# Editing a nanobody against a bacterial 5-proFAR isomerase

Target, 5-proFAR isomerase: MEFRPCIDIHNGKVKQIVGGSLKDAGDQATENFVAEQDAAYFAKLYQKEGIKGGHIILLNPVSSEYYKATREQAEHALRAYPGGLQIGGGVTAENAKEFLDAGASHVIVTSYVFRDGKINYDNLKRLKAAVGREHLVLDLSCRKKEDTYYIVTDRWQKFTDEEVSTVLLDELSSYCDEFLIHAVDVEGKAKGIEKELVKMLGEWGKIPVTYAGGVGSFEDLLELKKLGNNRLNVTIGSALDLFGGPMAYDKVLQYMKKE

Starting nanobody (VHH): QVQLQESGGGLVQAGGSLRLSCAASGQLSSIKAMGWFRQAPGKEREFVALIQLKYGIKYYADSVQGRFTISRDNAETTVYLQMNSLKPEDTAVYYCAADETFSYYFDDPKVYWGQGTQVTVSS

Backbone model:
Amino acid sequence: MEFRPCIDIHNGKVKQIVGGSLKDAGDQATENFVAEQDAAYFAKLYQKEGIKGGHIILLNPVSSEYYKATREQAEHALRAYPGGLQIGGGVTAENAKEFLDAGASHVIVTSYVFRDGKINYDNLKRLKAAVGREHLVLDLSCRKKEDTYYIVTDRWQKFTDEEVSTVLLDELSSYCDEFLIHAVDVEGKAKGIEKELVKMLGEWGKIPVTYAGGVGSFEDLLELKKLGNNRLNVTIGSALDLFGGPMAYDKVLQYMKKE
Amino acid sequence: QVQLQESGGGLVQAGGSLRLSCAASGQLSSIKAMGWFRQAPGKEREFVALIQLKYGIKYYADSVQGRFTISRDNAETTVYLQMNSLKPEDTAVYYCAADETFSYYFDDPKVYWGQGTQVTVSS
Repeated sequence: MEFRPCIDIHNGKVKQIVGGSLKDAGDQATENFVAEQDAAYFAKLYQKEGIKGGHIILLNPVSSEYYKATREQAEHALRAYPGGLQIGGGVTAENAKEFLDAGASHVIVTSYVFRDGKINYDNLKRLKAAVGREHLVLDLSCRKKEDTYYIVTDRWQKFTDEEVSTVLLDELSSYCDEFLIHAVDVEGKAKGIEKELVKMLGEWGKIPVTYAGGVGSFEDLLELKKLGNNRLNVTIGSALDLFGGPMAYDKVLQYMKKE
Repeated sequence: QVQLQESGGGLVQAGGSLRLSCAASGQLSSIKAMGWFRQAPGKEREFVALIQLKYGIKYYADSVQGRFTISRDNAETTVYLQMNSLKPEDTAVYYCAADETFSYYFDDPKVYWGQGTQVTVSS
């Protein structure tokens, strides 16, 4: 299990967004905390500890008047830690290489590879051709609906017809280097993990999977390790003391070293 | 066992400035963050600013970002809120908070609160 930290950027600032406020439909989110420190500060903090595979998320859509400021923050962070961070938010085949050239290890894609609630394989192939599978992460963020985990898009507001299943993971694994799986219903809440999702991901385990959502304690980390067959990496966001949460960053690092 | 004393509130014209202070005393070794919240009449208490004590990372609500600055003294026992470009909508009771395990949620019983200081911004 590896620790994969995050840097969320909204309106040109590093922000911590509470998952329970996913009712936000615009740039005036109910996010509570805007950091004074820039994204490069956090990138350097992670580099100091040699942490790789963390991710930057651009929370403004490309059409936003704030997108340029948000992207500029992200590019400064990528330059601060070349090859150390992944980046997502508005990624297309046309812009993906720009992020890699700026220093990202991978680009993370969500909406670009969905059309009419289904996977857009033409766009997926365009991305693979543009950057190679070794630089591509598929974000399969999901919400539970009638006991099934469906992929969601459009900043987690729109259900697709695609479920997170071992069949889908097998099919998509030839297109990417890693899956990023946000458990949206528990994201930012520190109220425990999505246990059935974690079990399925751990049983599958064929390429790296990073799980995000609901980790608020070291007990949650132990459960993630057990249920995930020690095959899942973890993103801890709002629960870290860096972002105002109860889990000490240095204790998380110590925990990961002792495995 | 943590006691918080706010000061510096008052009446100010729109566009003006105030500096709030919060002196902390008692058993401070377990406190990981200190900050400011506010409550306007008929509204719920809302986050304003905080400082994470170990790393010095500072956070602000969107509504005050760029206008308010949180800081602390060298002894790390007093936290300040410099409030600039004040608006009538900043009128509220401002509460100092200290948190052993900082939470987004006000319902955590490990949060210590001051008594509050009134800030009134006239138009």

The site on the target spanned strand residues K13, K15, Q16 and E31 to A35, loop residues E36, Q37, D241 to G245 and A248, and helix residues Y41, F42, Y249 and D250. It offered aromatic surfaces, exposed backbone and several acidic side chains. The starting nanobody met it through CDR2, nearby framework and part of CDR3.

Numbering runs sequentially along each chain, with no antibody scheme. All structures and binding effects here are model predictions, and experiments might show otherwise. Each step edited the working design, the best binder up to that point.

## 1. Y55→S and Y104→F

In the binder's CDR2, Y55 lay against target L242 and Y249, while Y104 in CDR3 touched target F33 and S238. Once both edits were introduced, the predicted interaction weakened sharply, and the pair was dropped.

The variant had no reliable placement on the target. Serine removed a whole ring from a hydrophobic contact, a plausible cause, but this step could not separate the two edits.

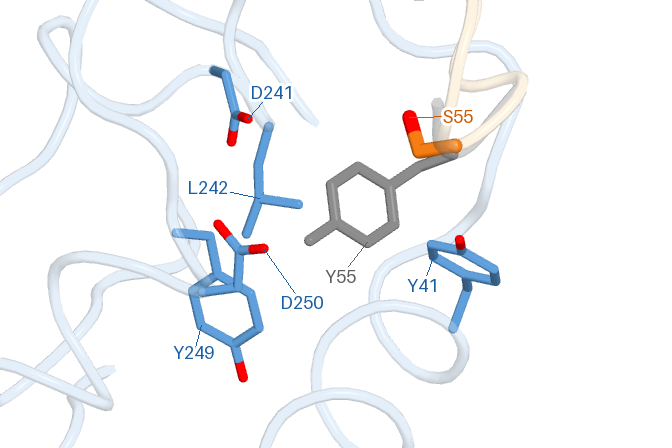
Y55→S laid onto the earlier pose near target L242, Y249 and D250, with the old side chain gray, the new one orange and target residues blue. The close-ups each come from a single predicted structure, whose polar contacts are dashed; the text follows the consensus of the predictions, so the two can differ.

## 2. F102→Y

F102, in CDR3, rested on target G244. Computed binding with F102→Y was essentially unaltered, so phenylalanine stayed.

The tyrosine spread over target D241, G244, G245 and P246, while binder T101 lost its contact with P246. Covering more of this loop apparently brought no net benefit.

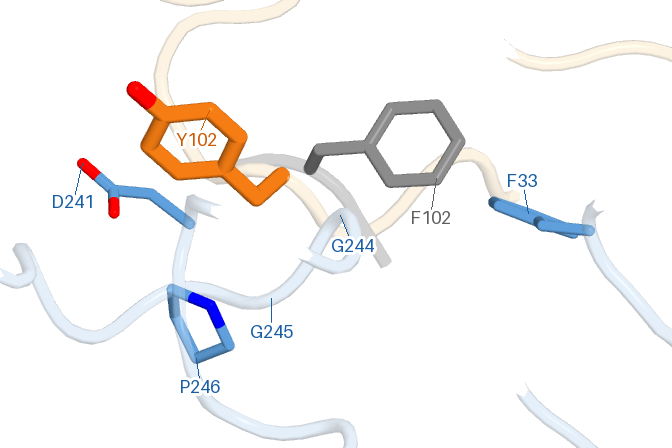
F102→Y with target D241, G244, G245 and P246.

## 3. K54→Q and Y55→F

Binder K54 formed a salt bridge with target D250, next to Y55 on target L242 and Y249. The binder carrying both CDR2 edits was predicted to fall far short of the working design and was set aside.

No trustworthy pose emerged. The pair removed a positive charge and a hydroxyl beside an acidic patch, and either loss could have mattered.

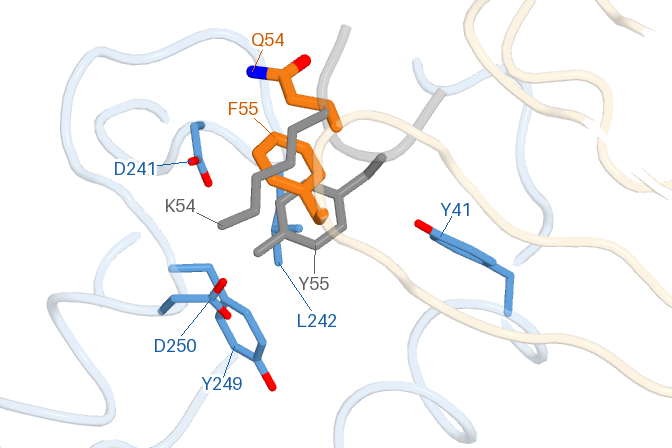
K54→Q and Y55→F with target D241, L242, Y249 and D250.

## 4. Y55→F

This edit took only the hydroxyl from Y55, keeping the ring that touched target L242 and Y249. The result was likely a poorer binder than the working design, and it was not kept.

Its placement was again uncertain. The ring alone seemed insufficient, perhaps because the hydroxyl suited the nearby target aspartates. The loss was smaller than in step 3, suggesting that K54→Q had done additional harm there.

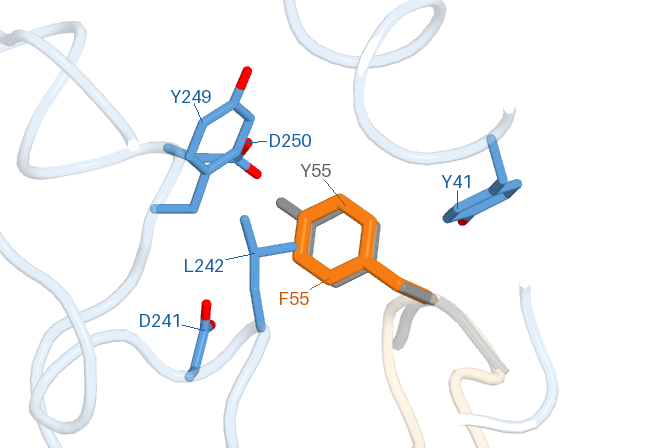
Y55→F with target Y41, D241, L242, Y249 and D250.

## 5. F102→N

The CDR3 ring on target G244 was exchanged for a small polar amide. With F102→N in place, the modelled interaction strengthened, and the variant became the working design.

N102 only grazed target P246, so new contacts did not explain the gain. Together with step 2, this suggested that a ring was unnecessary here and that a smaller residue sat more easily beside the glycine-rich loop.

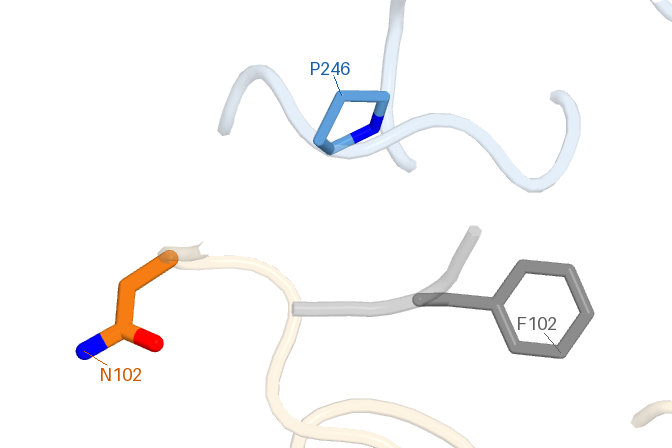
F102→N near target P246, with the old binder laid onto the new pose.

## 6. Q52→R

Q52, in CDR2, made only glancing contact with target D241. Computed for Q52→R was much weaker binding, and the edit was discarded.

The complex had no dependable pose. A positive charge might have seemed a natural partner for D241, but arginine was possibly too long or too hard to bury at this position.

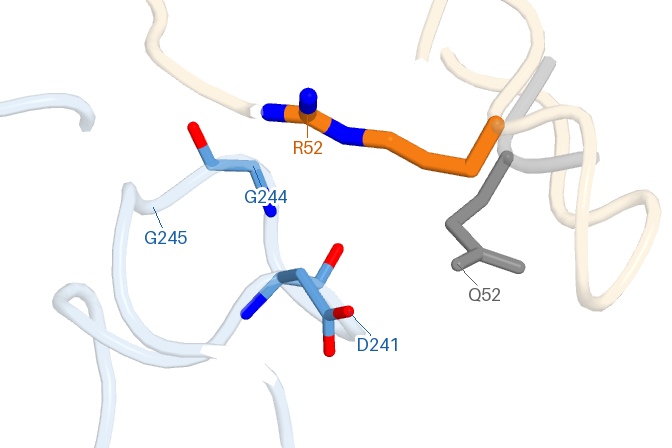
Q52→R with target D241, G244 and G245.

## 7. Y104→F

In the working design, Y104 of CDR3 no longer held a steady target contact. The binder carrying Y104→F alone outperformed that design in predicted binding and replaced it.

F104 had no steady contact either, but the pose shifted. Binder Y55 gained a hydrogen bond to target D250, and binder Y105 settled against target V18. The benefit therefore looked indirect. It also pointed to Y55→S as the likely source of the loss in step 1.

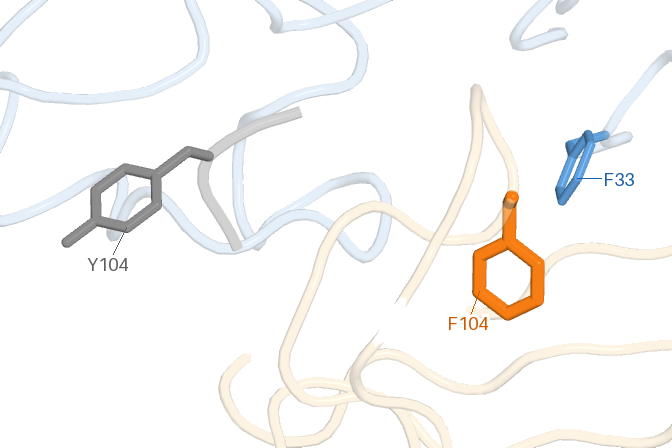
Y104→F near target F33, with the old binder laid onto the new pose.

## 8. Q52→I

In the shifted pose, binder Q52 hydrogen-bonded to the backbone of target D241 and lay against D241 and L242. Q52→I gave what was likely a better binder, and it was carried forward.

I52 lightly brushed target D241, L242 and G244. The bond from Y55 to target D250 disappeared, as did the contacts of I57 with target L242 and Y105 with target V18. These losses did not account for an improvement. Taken with step 6, a compact nonpolar side chain may have suited the surface by L242 better than a longer polar or charged one.

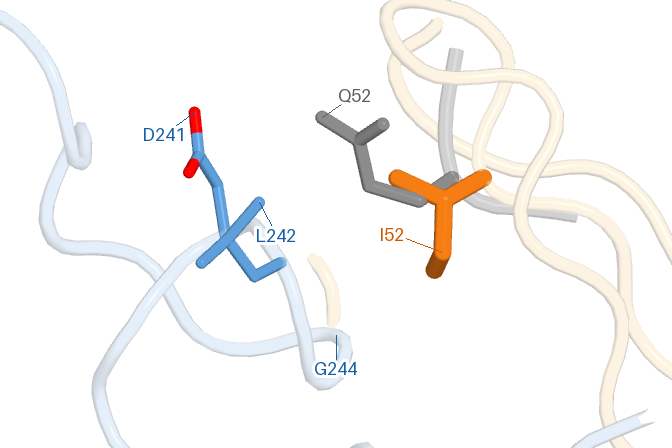
Q52→I with target D241, L242 and G244.

## 9. S103→R

S103, in CDR3, had no lasting contact with the target. After S103→R was introduced, the predicted interaction stayed about the same, and serine was retained.

The arginine reached target P246, and binder I57 regained target L242. With no salt bridge formed, the added reach apparently contributed little.

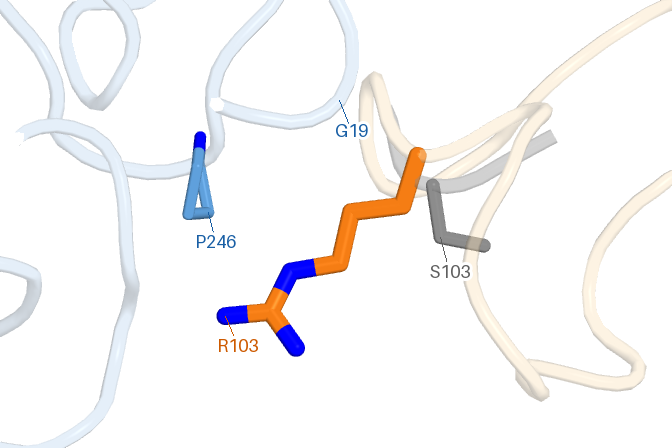
S103→R with target G19 and P246.

## 10. Y105→Q and V111→S

Both edits fell in CDR3. Y105 hydrogen-bonded to the backbone of target L22 and K23 and leaned on K23, whereas V111 had no steady partner. Computed binding was tighter for the pair, and both entered the working design.

Q105 just reached target E31 and F33, and S111 made no steady contact. Elsewhere, Y55 gained a hydrogen bond to target D241, framework D62 met target N32, and F104 met target Q16, while N102 left target G245. Releasing the contact at L22 and K23 may have let the binder seat better, though neither edit could be credited alone.

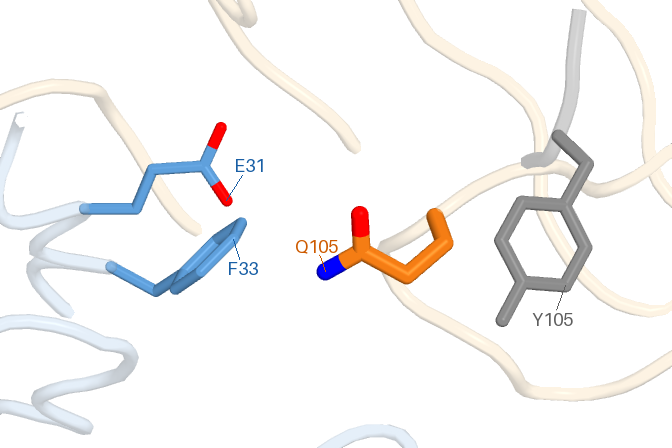
Y105→Q near target E31 and F33, with the old binder laid onto the new pose.

## 11. L53→F and E100→N

Neither L53 in CDR2 nor E100 in CDR3 touched the target consistently. The binder carrying both edits underperformed the working design by a wide predicted margin and was dropped.

The new residues also lacked steady contacts. However, Y55 lost its hydrogen bond and packing with target D241, gaining a backbone hydrogen bond to target Y41, and binder D62 lost its hydrogen bond to target N32. The pair probably acted by disturbing the binder's loops.

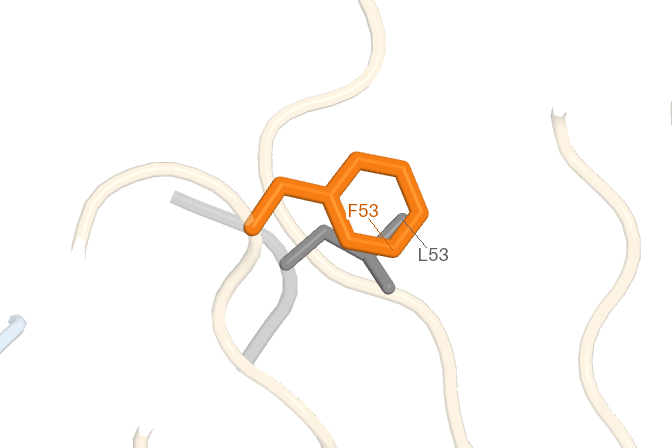
L53→F, with no target residue close enough to be drawn.

## 12. S30→G

S30, in CDR1, had no steady target contact. With S30→G, the binder was likely on par with the working design, which stayed unchanged.

Glycine made no contact either, consistent with a position that lay away from the interface.

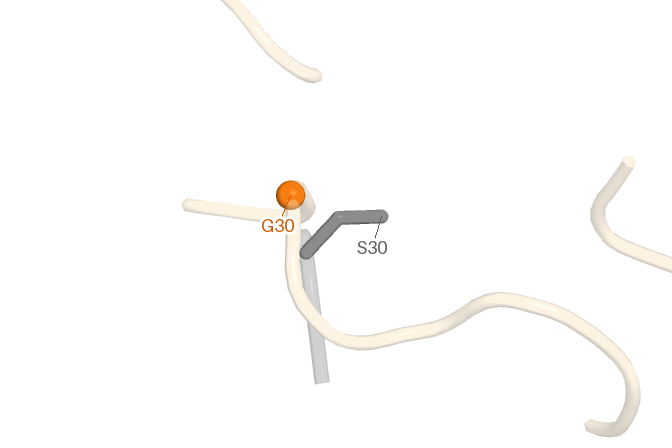
S30→G, with no target residue close enough to be drawn.

## 13. L53→F

This step enlarged L53, which had no steady target partner, while leaving E100 intact. On introducing L53→F, the modelled interaction weakened, and leucine was kept.

F53 did not engage the target. Y55 again lost target D241, this time bonding to D250. Binder Y59 gained packing on target L242, while D62 lost packing on target N32. The bulkier ring may have displaced neighbouring CDR2 residues. The steeper decline in step 11 suggested a further cost from E100→N, at least in that combination.

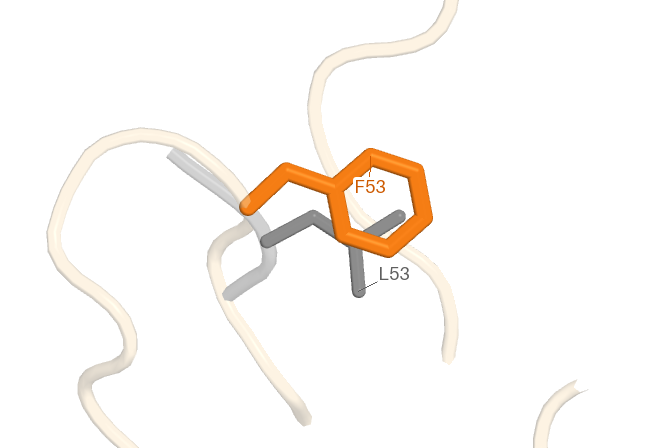
L53→F, with no target residue near enough to appear.

## 14. Y59→F

Y59, in CDR2, nestled against target F33, V34, A35 and F243 and hydrogen-bonded to the backbone of L242. Computed for Y59→F was weaker binding, so tyrosine remained.

F59 kept target F33, A35 and F243 and reached V18, but lost V34 and the hydrogen bond. Y55 lost its bond to target D241, and F104 left target Q16 and F33. New contacts from Y55 to target Y249 and from N102 to the target G244 backbone did not appear to compensate. The hydroxyl probably held the ring in register with the target loop.

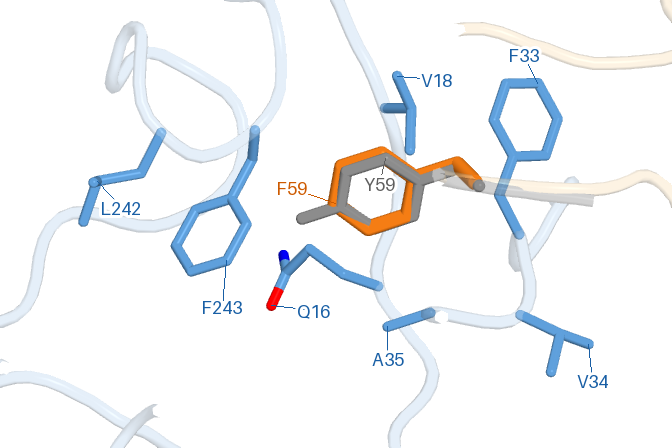
Y59→F with target V18, F33, V34, A35, L242 and F243.

## 15. K54→R

Binder K54 now formed salt bridges with both target D241 and D250. The binder carrying K54→R roughly matched the working design in predicted binding, and lysine stayed.

R54 bridged to D250 only, and Y55 lost its hydrogen bond to target D241. Alongside step 3, this suggested that positive charge mattered more here than the exact side chain.

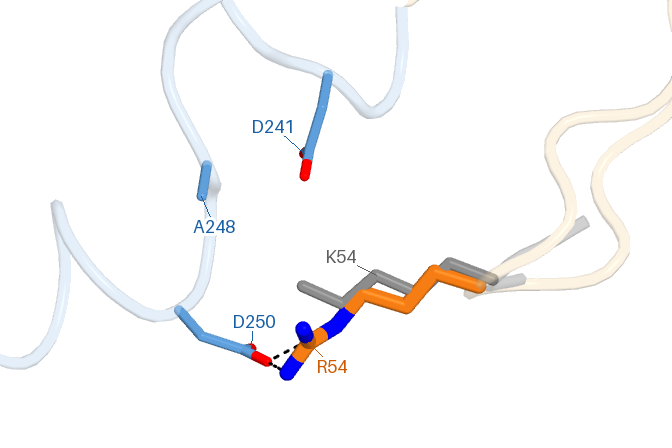
K54→R with target D241, A248 and D250.

## 16. Y55→L

Binder Y55 hydrogen-bonded to target D241 and lay against D241 and L242. Y55→L produced what was likely a much poorer binder, and it was rejected.

The variant could not be placed with confidence. Leucine kept hydrophobic character but had neither ring nor hydroxyl. Given the serine and phenylalanine results, the position seemed to need both.

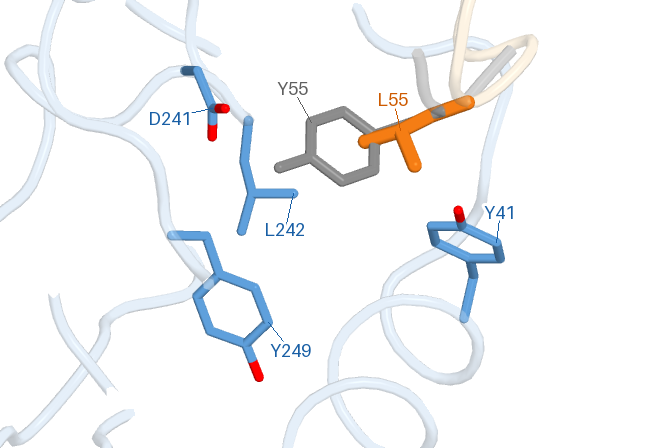
Y55→L laid onto the earlier pose near target Y41, D241, L242 and Y249.

## The final design and what the target wanted

The best design overall came from step 10 and carried Q52→I, F102→N, Y104→F, Y105→Q and V111→S. It was predicted to bind far better than the start, with a confidently modelled interface.

Final nanobody: QVQLQESGGGLVQAGGSLRLSCAASGQLSSIKAMGWFRQAPGKEREFVALIILKYGIKYYADSVQGRFTISRDNAETTVYLQMNSLKPEDTAVYYCAADETNSFQFDDPKSYWGQGTQVTVSS

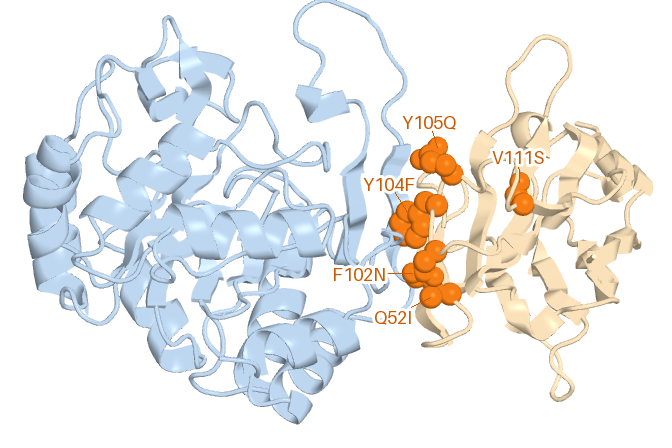
The whole final complex, with the target pale blue, the binder pale orange and side chains that differ from the start as orange spheres.

The predictions favored an interface built on CDR2. Binder position 54 preferred a positive charge facing target D241 and D250. Tyrosine was favored at 55, against target D241 and L242, and at 59, between target F33 and F243 with a bond to the L242 backbone. Compact, nonpolar isoleucine suited position 52, beside target L242.

Other contacts were never edited, so their preferences remained untested. Binder I57 lay on target Q37, Y41 and F42, while G56, K58 and Y60 hydrogen-bonded along target V34, E36 and Q37. Framework F47 met target F33, and D62 paired with target K15.

In CDR3, the predictions favored a small polar residue at 102, phenylalanine at 104, which ended up against target Q16, F33, F243 and G244, and Q105 together with S111. They argued against replacing Y55 or Y59, even with phenylalanine, and against arginine at 52 or a bulky ring at 53. Extra contact with the target around P246 brought no predicted gain.